# Designing a nanobody against a DUF35 protein

The target is a DUF35 domain-containing protein from a Rhodobiaceae bacterium, possibly just one domain of it. The site centres on a strand carrying target I32, M33, I34 and N35, with Q5, Y7 and K8 on another strand and V10 and D30 in loops. The binder is a nanobody that reaches it through CDR2 and CDR3.

Target sequence: MDILQVYKCVKCSKETFPQKLICNNCGSIDFIMINSEHAIVEETSIIRHMLGSKDWKPRKIGSVRTNKGVLLTVGLSDEIVSGDKIILFQKDGAILGRKE

Starting nanobody: QVKLEESGGGLVQAGGSLRLSCAASERSGSIKAMAWFRQAPGAEREFVAVIRMSDGITYYADSVKGRFTISRDNAKVTVYLQMNNLKREDTAVYFCAVLKRGLLTDNEKNYDYWGQGTQVTVSS

Co-folded model of the target and the binder:
Amino acid sequence: MDILQVYKCVKCSKETFPQKLICNNCGSIDFIMINSEHAIVEETSIIRHMLGSKDWKPRKIGSVRTNKGVLLTVGLSDEIVSGDKIILFQKDGAILGRKE
Amino acid sequence: QVKLEESGGGLVQAGGSLRLSCAASERSGSIKAMAWFRQAPGAEREFVAVIRMSDGITYYADSVKGRFTISRDNAKVTVYLQMNNLKREDTAVYFCAVLKRGLLTDNEKNYDYWGQGTQVTVSS
Repeated sequence: MDILQVYKCVKCSKETFPQKLICNNCGSIDFIMINSEHAIVEETSIIRHMLGSKDWKPRKIGSVRTNKGVLLTVGLSDEIVSGDKIILFQKDGAILGRKE
Repeated sequence: QVKLEESGGGLVQAGGSLRLSCAASERSGSIKAMAWFRQAPGAEREFVAVIRMSDGITYYADSVKGRFTISRDNAKVTVYLQMNNLKREDTAVYFCAVLKRGLLTDNEKNYDYWGQGTQVTVSS
């Protein structure tokens, strides 16, 4: 499991995800990847079907917000609800959250 | 394979200054960036600062911003860390690291080569 990294503009400090070619705030092309581990769950929902998959099991997802305001859609374990503090990580190309 | 040699550590009073150096060996390949990390007793290693060797763009951890300055000398393939206004919480072993490619990063797992570390001790 890898800590999620987000992209921070080195000029204006705006954080974004996923990677951008040009900073939306100041136009700089220079970014640093930084660890972004903590987030708070804003909303959750259940994906009951995935297009093109026969074996899809319902999965909880949520919109979560990092300490610096980056909004992400991540996979969540079933017990996680809105307002929970979570730790973000990557596994097999997916962004996931686990309860702190 | 890049060999890294840190120097300049030592004992200093709070409020004082130290300058660390890290020289990369003659076997260095293309080096994208050089960075400093530190590890206090009982703590995980944490990022301090990084500099991109090509153009000198820098990034600092919030805890050292305004007090520490990273710089480089491309001819010597050397990075420096000027540490001013030192505090007791700055006490740690300081490690130099090399990033061979990719974006700058504060994540230690992305760095390819590491020095042995130099001790900095800040007394009151």

All structures and binding effects here come from a prediction model, not from measurement. Numbering is sequential along each chain, without an antibody scheme. Residues mentioned up to 35 are the target's, and those from 50 onward are the binder's.

## M53L and D106V

Problem: What do M53L and D106V do to the starting design?

Solution: They are predicted to be helpful, making this the best design so far. Neither M53 nor L53 in CDR2 holds a steady target contact. In CDR3, V106 keeps the backbone hydrogen bond to target M33 and the contact with I34, and adds I32. Placing a nonpolar group beside two isoleucines plausibly outweighs two lost hydrogen bonds, from D106 to the N35 backbone and from T105 to the M33 backbone.

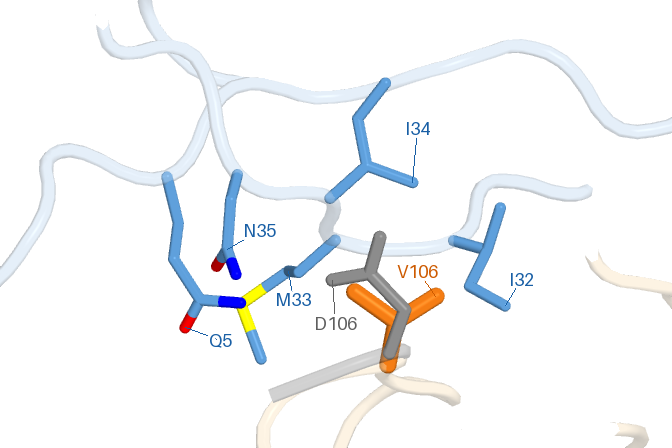
D106V near target I32, M33 and I34, with the old side chain gray, the new one orange and target residues blue. Dashes in these pictures mark polar contacts in a single prediction; the text follows the consensus of the predictions, so the two can differ.

## Y59R and T105R

Problem: How do two arginines, Y59R and T105R, fare?

Solution: The candidate is far less likely to bind, by the model, which cannot place it reliably. Y59 in CDR2 had hydrogen-bonded to target K8 and lain against K8, I32 and I34, while T105 had bonded to Q5 and touched M33. R59 may be repelled by the lysine.

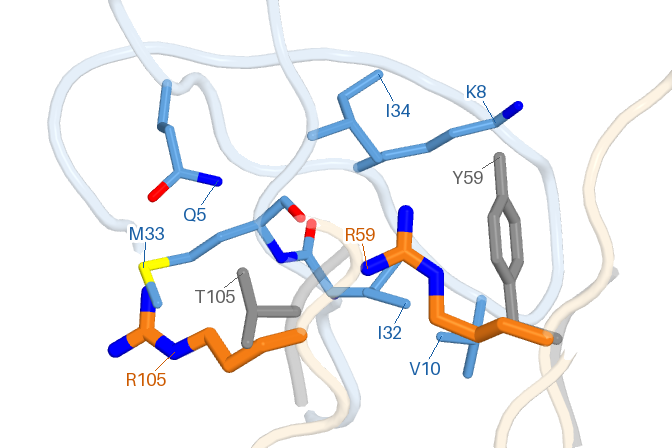
Y59R and T105R laid onto the earlier pose, near target Q5, K8 and M33.

## L103H and V106S

Problem: What follows from making CDR3 more polar with L103H and V106S?

Solution: This is expected to hurt badly, and no dependable complex emerges. L103 had covered target Y7 and M33, and V106 the two isoleucines. Polar groups probably suit these greasy surfaces poorly.

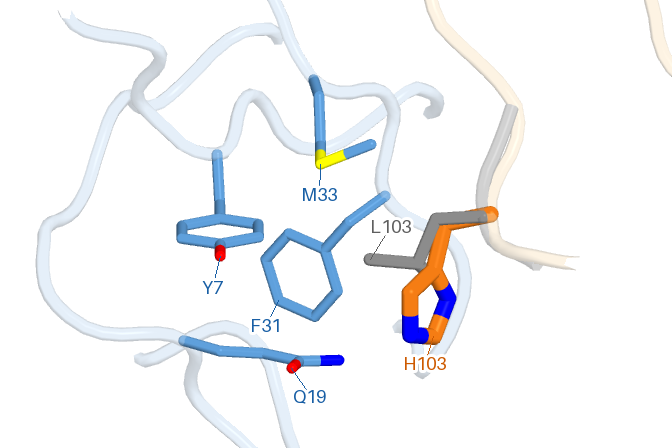
L103H laid onto the earlier pose, near target Y7 and M33.

## Y59P and L103M

Problem: What is the effect of Y59P with L103M?

Solution: The pair is predicted to be harmful. P59 touches target V10 and I32 but loses K8 and I34, and N107 leaves Q5. M103 adds Q19 to the leucine's contacts, and binder D62 gains a salt bridge with K8, but these apparently do not compensate.

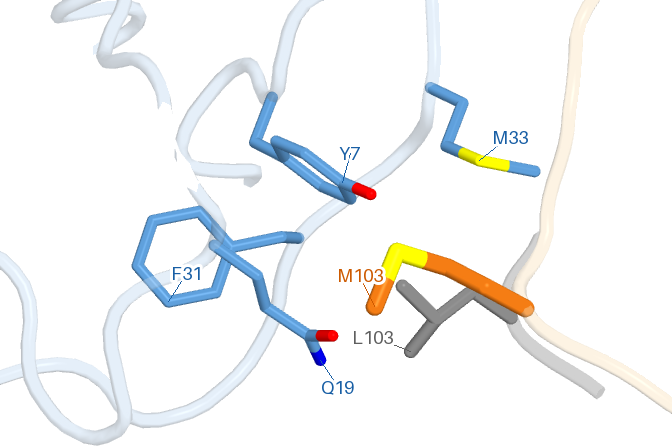
L103M near target Y7, Q19 and M33.

## L103K and V106I

Problem: How does the design respond to L103K and V106I?

Solution: It becomes less likely to bind, by the model. K103 keeps target M33 but trades Y7 for Q19. I106 retains the backbone bond and I34 yet loses I32, despite being larger. Reduced hydrophobic contact may explain the decline.

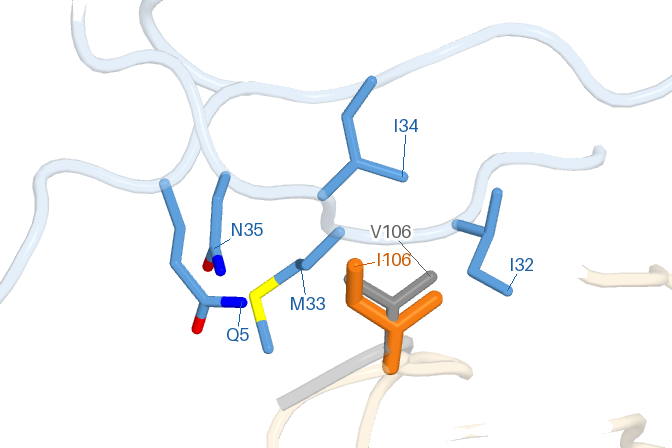
V106I near target I32, M33 and I34.

## Y59R and N110L

Problem: What happens when Y59R is paired with N110L?

Solution: The prediction is of severe harm, with the binder's position uncertain. N110 in CDR3 had only grazed target Q5 and M33, so suspicion falls on replacing the well-connected tyrosine with a positive charge beside K8.

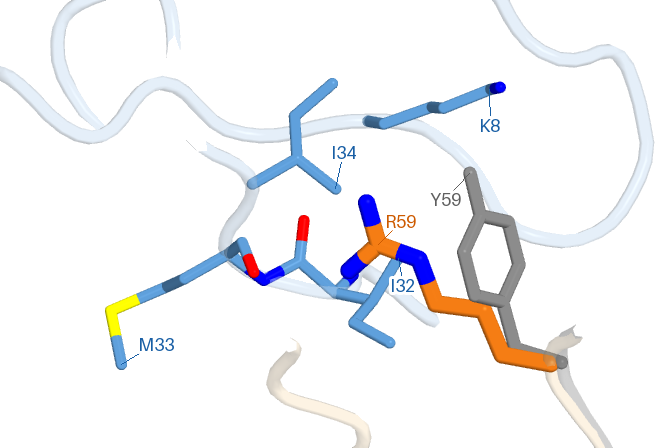
Y59R laid onto the earlier pose, near target K8, I32 and I34.

## Y59F and V106P

Problem: What comes of Y59F and V106P?

Solution: They are expected to hurt greatly, leaving no trustworthy pose. Phenylalanine lacks the hydroxyl that can bond to target K8. Proline has no backbone NH, which could disrupt the pairing with M33.

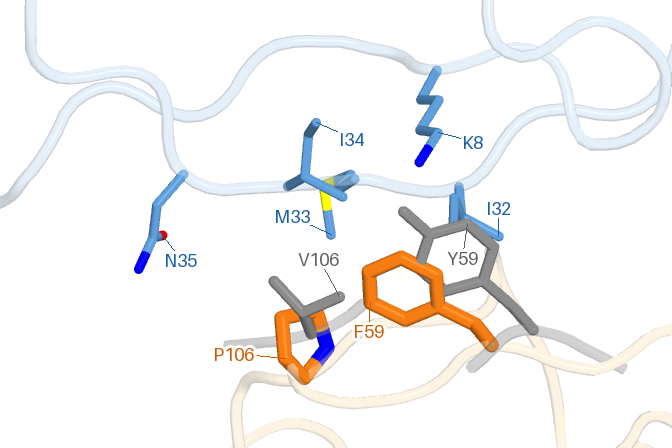
Y59F and V106P near target K8, M33 and I34.

## Y59F and L104H

Problem: How does Y59F do alongside L104H?

Solution: By the model, binding is much less likely, and the arrangement is unresolved. Besides removing the hydroxyl, this puts a polar ring where L104 lay against target I32 and made a backbone bond with M33. Either change could be responsible.

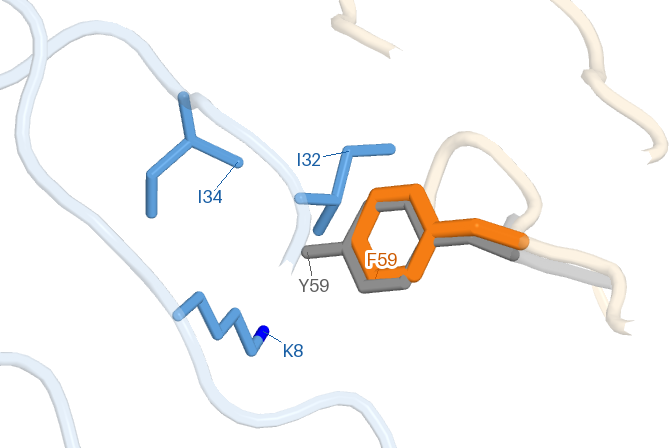
Y59F near target K8, I32 and I34.

## V50W and V106L

Problem: What do the larger side chains of V50W and V106L bring?

Solution: They are predicted to be very harmful, and the binder finds no convincing placement. V50 in CDR2 had just brushed target I32, which V106 also contacts. Added bulk may crowd the strand from both positions.

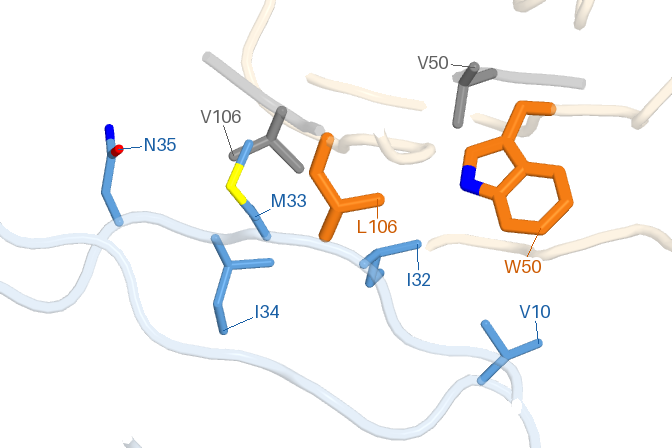
V106L and V50W near target I32, M33 and I34.

## V50L and T105Q

Problem: Where do V50L and T105Q leave the design?

Solution: It is less likely to bind, according to the model. L50 makes fuller contact with target I32, but Q105 keeps only M33 and loses the hydrogen bond to Q5. Glutamine may be too long to make that bond.

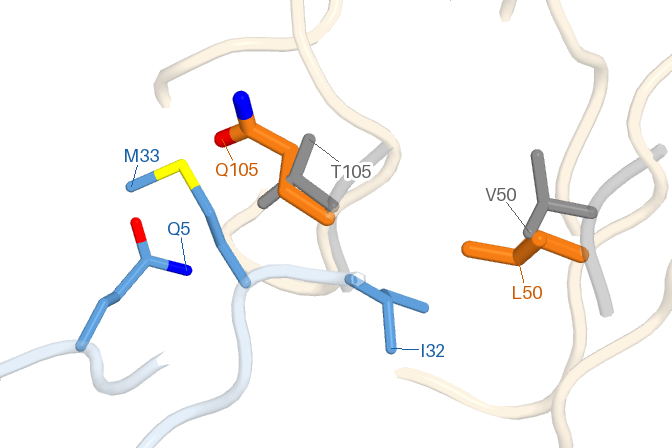
T105Q and V50L near target Q5, I32 and M33.

## Y59W and V106F

Problem: How do the aromatic mutations Y59W and V106F perform?

Solution: A large loss in binding is expected, with no reliable docking. Y59 and V106 had shared target I32 and I34, and two bigger side chains may not fit there together.

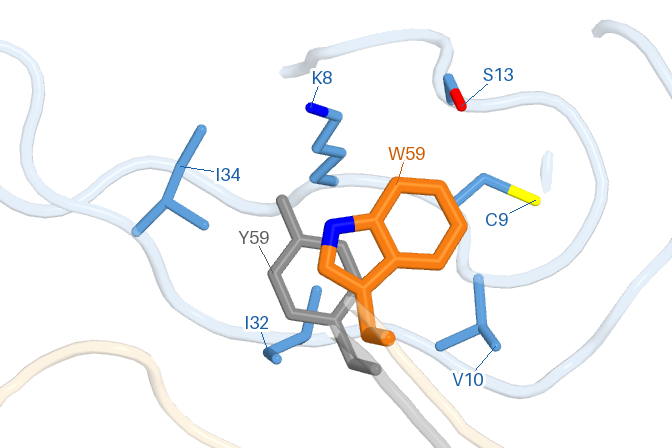
Y59W near target K8, I32 and I34.

## L103V and L104M

Problem: What results from L103V with L104M?

Solution: The pair is predicted to be harmless but no real gain, so it is not kept. V103 adds target I32 to Y7 and M33, while M104 preserves the I32 contact and the backbone bond with M33. Both remain hydrophobic, which probably explains the tolerance.

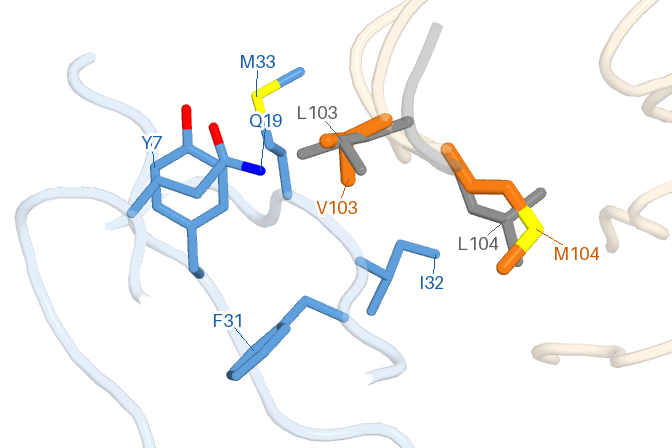
L103V and L104M near target Y7, I32 and M33.

## I57H and T105I

Problem: What do I57H and T105I do?

Solution: They are expected to hurt considerably, and the model settles on no clear pose. I57 in CDR2 had rested against target V10 and D30, where histidine may fit poorly. Isoleucine at 105 cannot make threonine's side-chain bond to Q5.

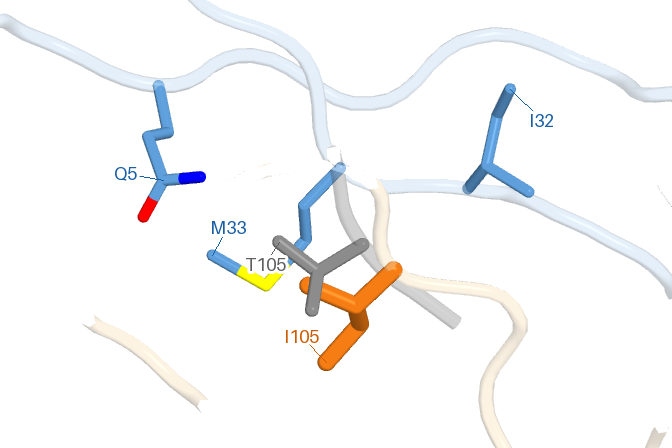
T105I near target Q5 and M33.

## D55N and T105N

Problem: How do two asparagines, D55N and T105N, fare?

Solution: The candidate is more likely to bind, by the model, and becomes the best design so far. D55 in CDR2 had no steady contact, whereas N55 lightly meets target D30, perhaps because charge repulsion is gone. N105 gives up M33 but keeps the Q5 hydrogen bond, and N107 regains its original bond to N35.

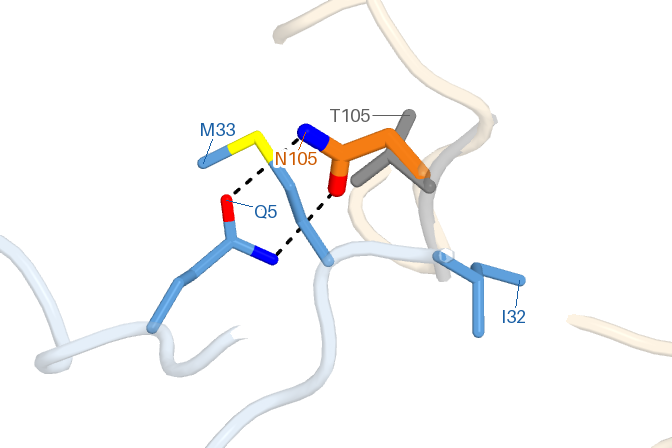
T105N near target Q5 and M33.

## Y59N and L103F

Problem: What is the effect of Y59N with L103F?

Solution: Harm is predicted. F103 extends the leucine's contacts to target Q19 and F31, but N59 retains only I32, losing K8 and I34. Asparagine is probably too short to stand in for tyrosine.

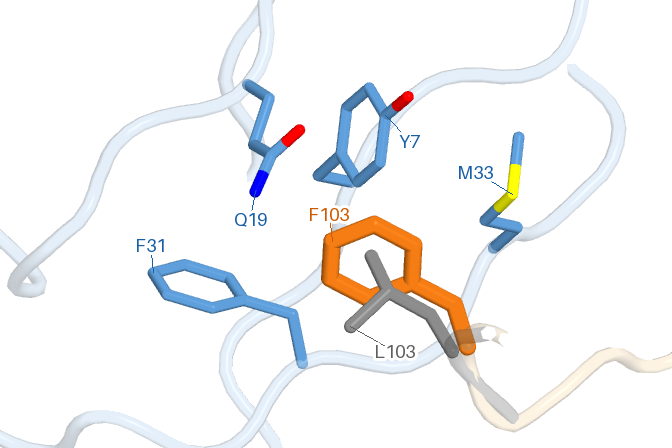
L103F near target Y7, Q19, F31 and M33.

## R52K and L103V

Problem: What follows when R52K accompanies L103V?

Solution: Together they are expected to help, and this is now the best design so far. K52 in CDR2 keeps the salt bridge with target D30, and N55 gains a hydrogen bond to it. V103 adds F31 and I32 to Y7 and M33. Since L103V gave no gain alongside L104M, the valine cannot be credited alone.

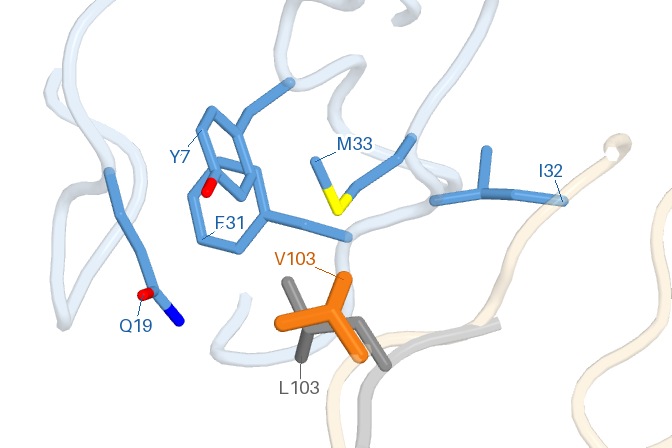
L103V near target Y7, F31, I32 and M33.

## I57T and L104T

Problem: What do two threonines, I57T and L104T, bring?

Solution: Binding becomes far less likely, by the model. Both keep their predecessors' contacts, and T57 even adds a hydrogen bond to target D30, although V103 loses F31. The contacts hardly explain so large a drop, but thinner hydrophobic cover of V10 and I32 may contribute.

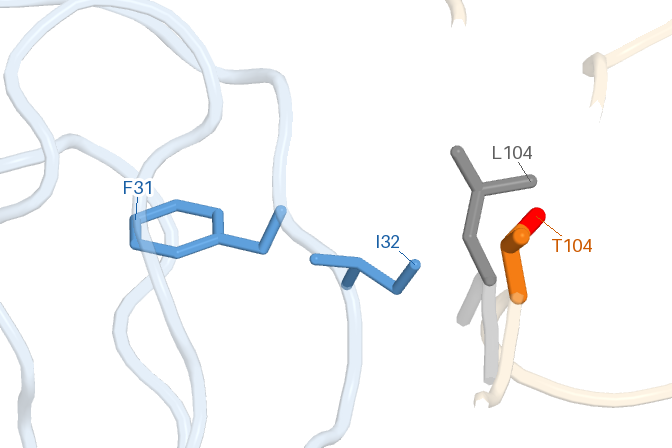
L104T near target F31 and I32.

## N55F and N107H

Problem: How does the design respond to N55F and N107H?

Solution: The mutations are predicted to be very harmful. F55 has no steady contact and loses the hydrogen bond to target D30. H107 only skims Q5 and N35, losing the bond to N35. Both positions seem to favor a compact amide.

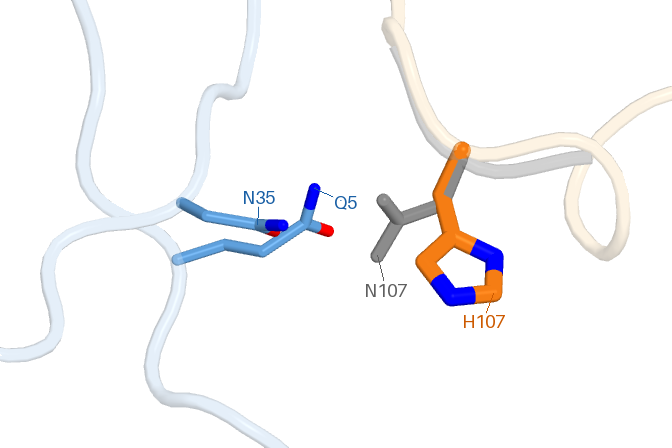
N107H near target Q5 and N35.

## The resulting design

The best design overall carries R52K, M53L, D55N, L103V, T105N and D106V. It is predicted to be far more likely to bind than the start, with moderate confidence in its interface.

Final nanobody: QVKLEESGGGLVQAGGSLRLSCAASERSGSIKAMAWFRQAPGAEREFVAVIKLSNGITYYADSVKGRFTISRDNAKVTVYLQMNNLKREDTAVYFCAVLKRGVLNVNEKNYDYWGQGTQVTVSS

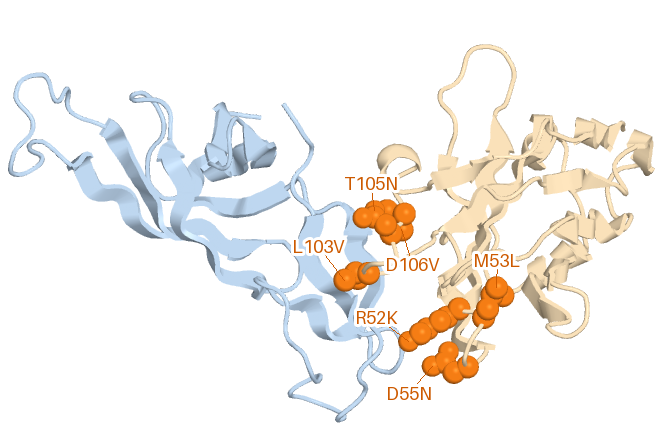
The final complex, with the target pale blue, the binder pale orange and side chains that differ from the start as orange spheres.

## What this target wants

The predictions favor a CDR3 that pairs with the backbone of target M33 through positions 104 and 106 and covers the surrounding hydrophobic surface. Valine suits 106, against I32 and I34. Valine or leucine suits 103, against Y7 and M33, and leucine or methionine suits 104. In CDR2, the predictions favor isoleucine at 57 against V10, and tyrosine at 59, which both bonds to K8 and covers the isoleucines.

Around this core they favor matched polar partners: lysine or arginine at 52 and asparagine at 55 for target D30, asparagine or threonine at 105 for Q5, and asparagine at 107 for N35. Binder K109 also forms a salt bridge with target D2 in the final model.

They argue against replacing Y59, enlarging 50 or 106, putting proline or serine at 106, making 57, 103 or 104 polar, and losing the hydrogen bonds at 55, 105 and 107. Because mutations came in pairs, each single-position preference remains an inference.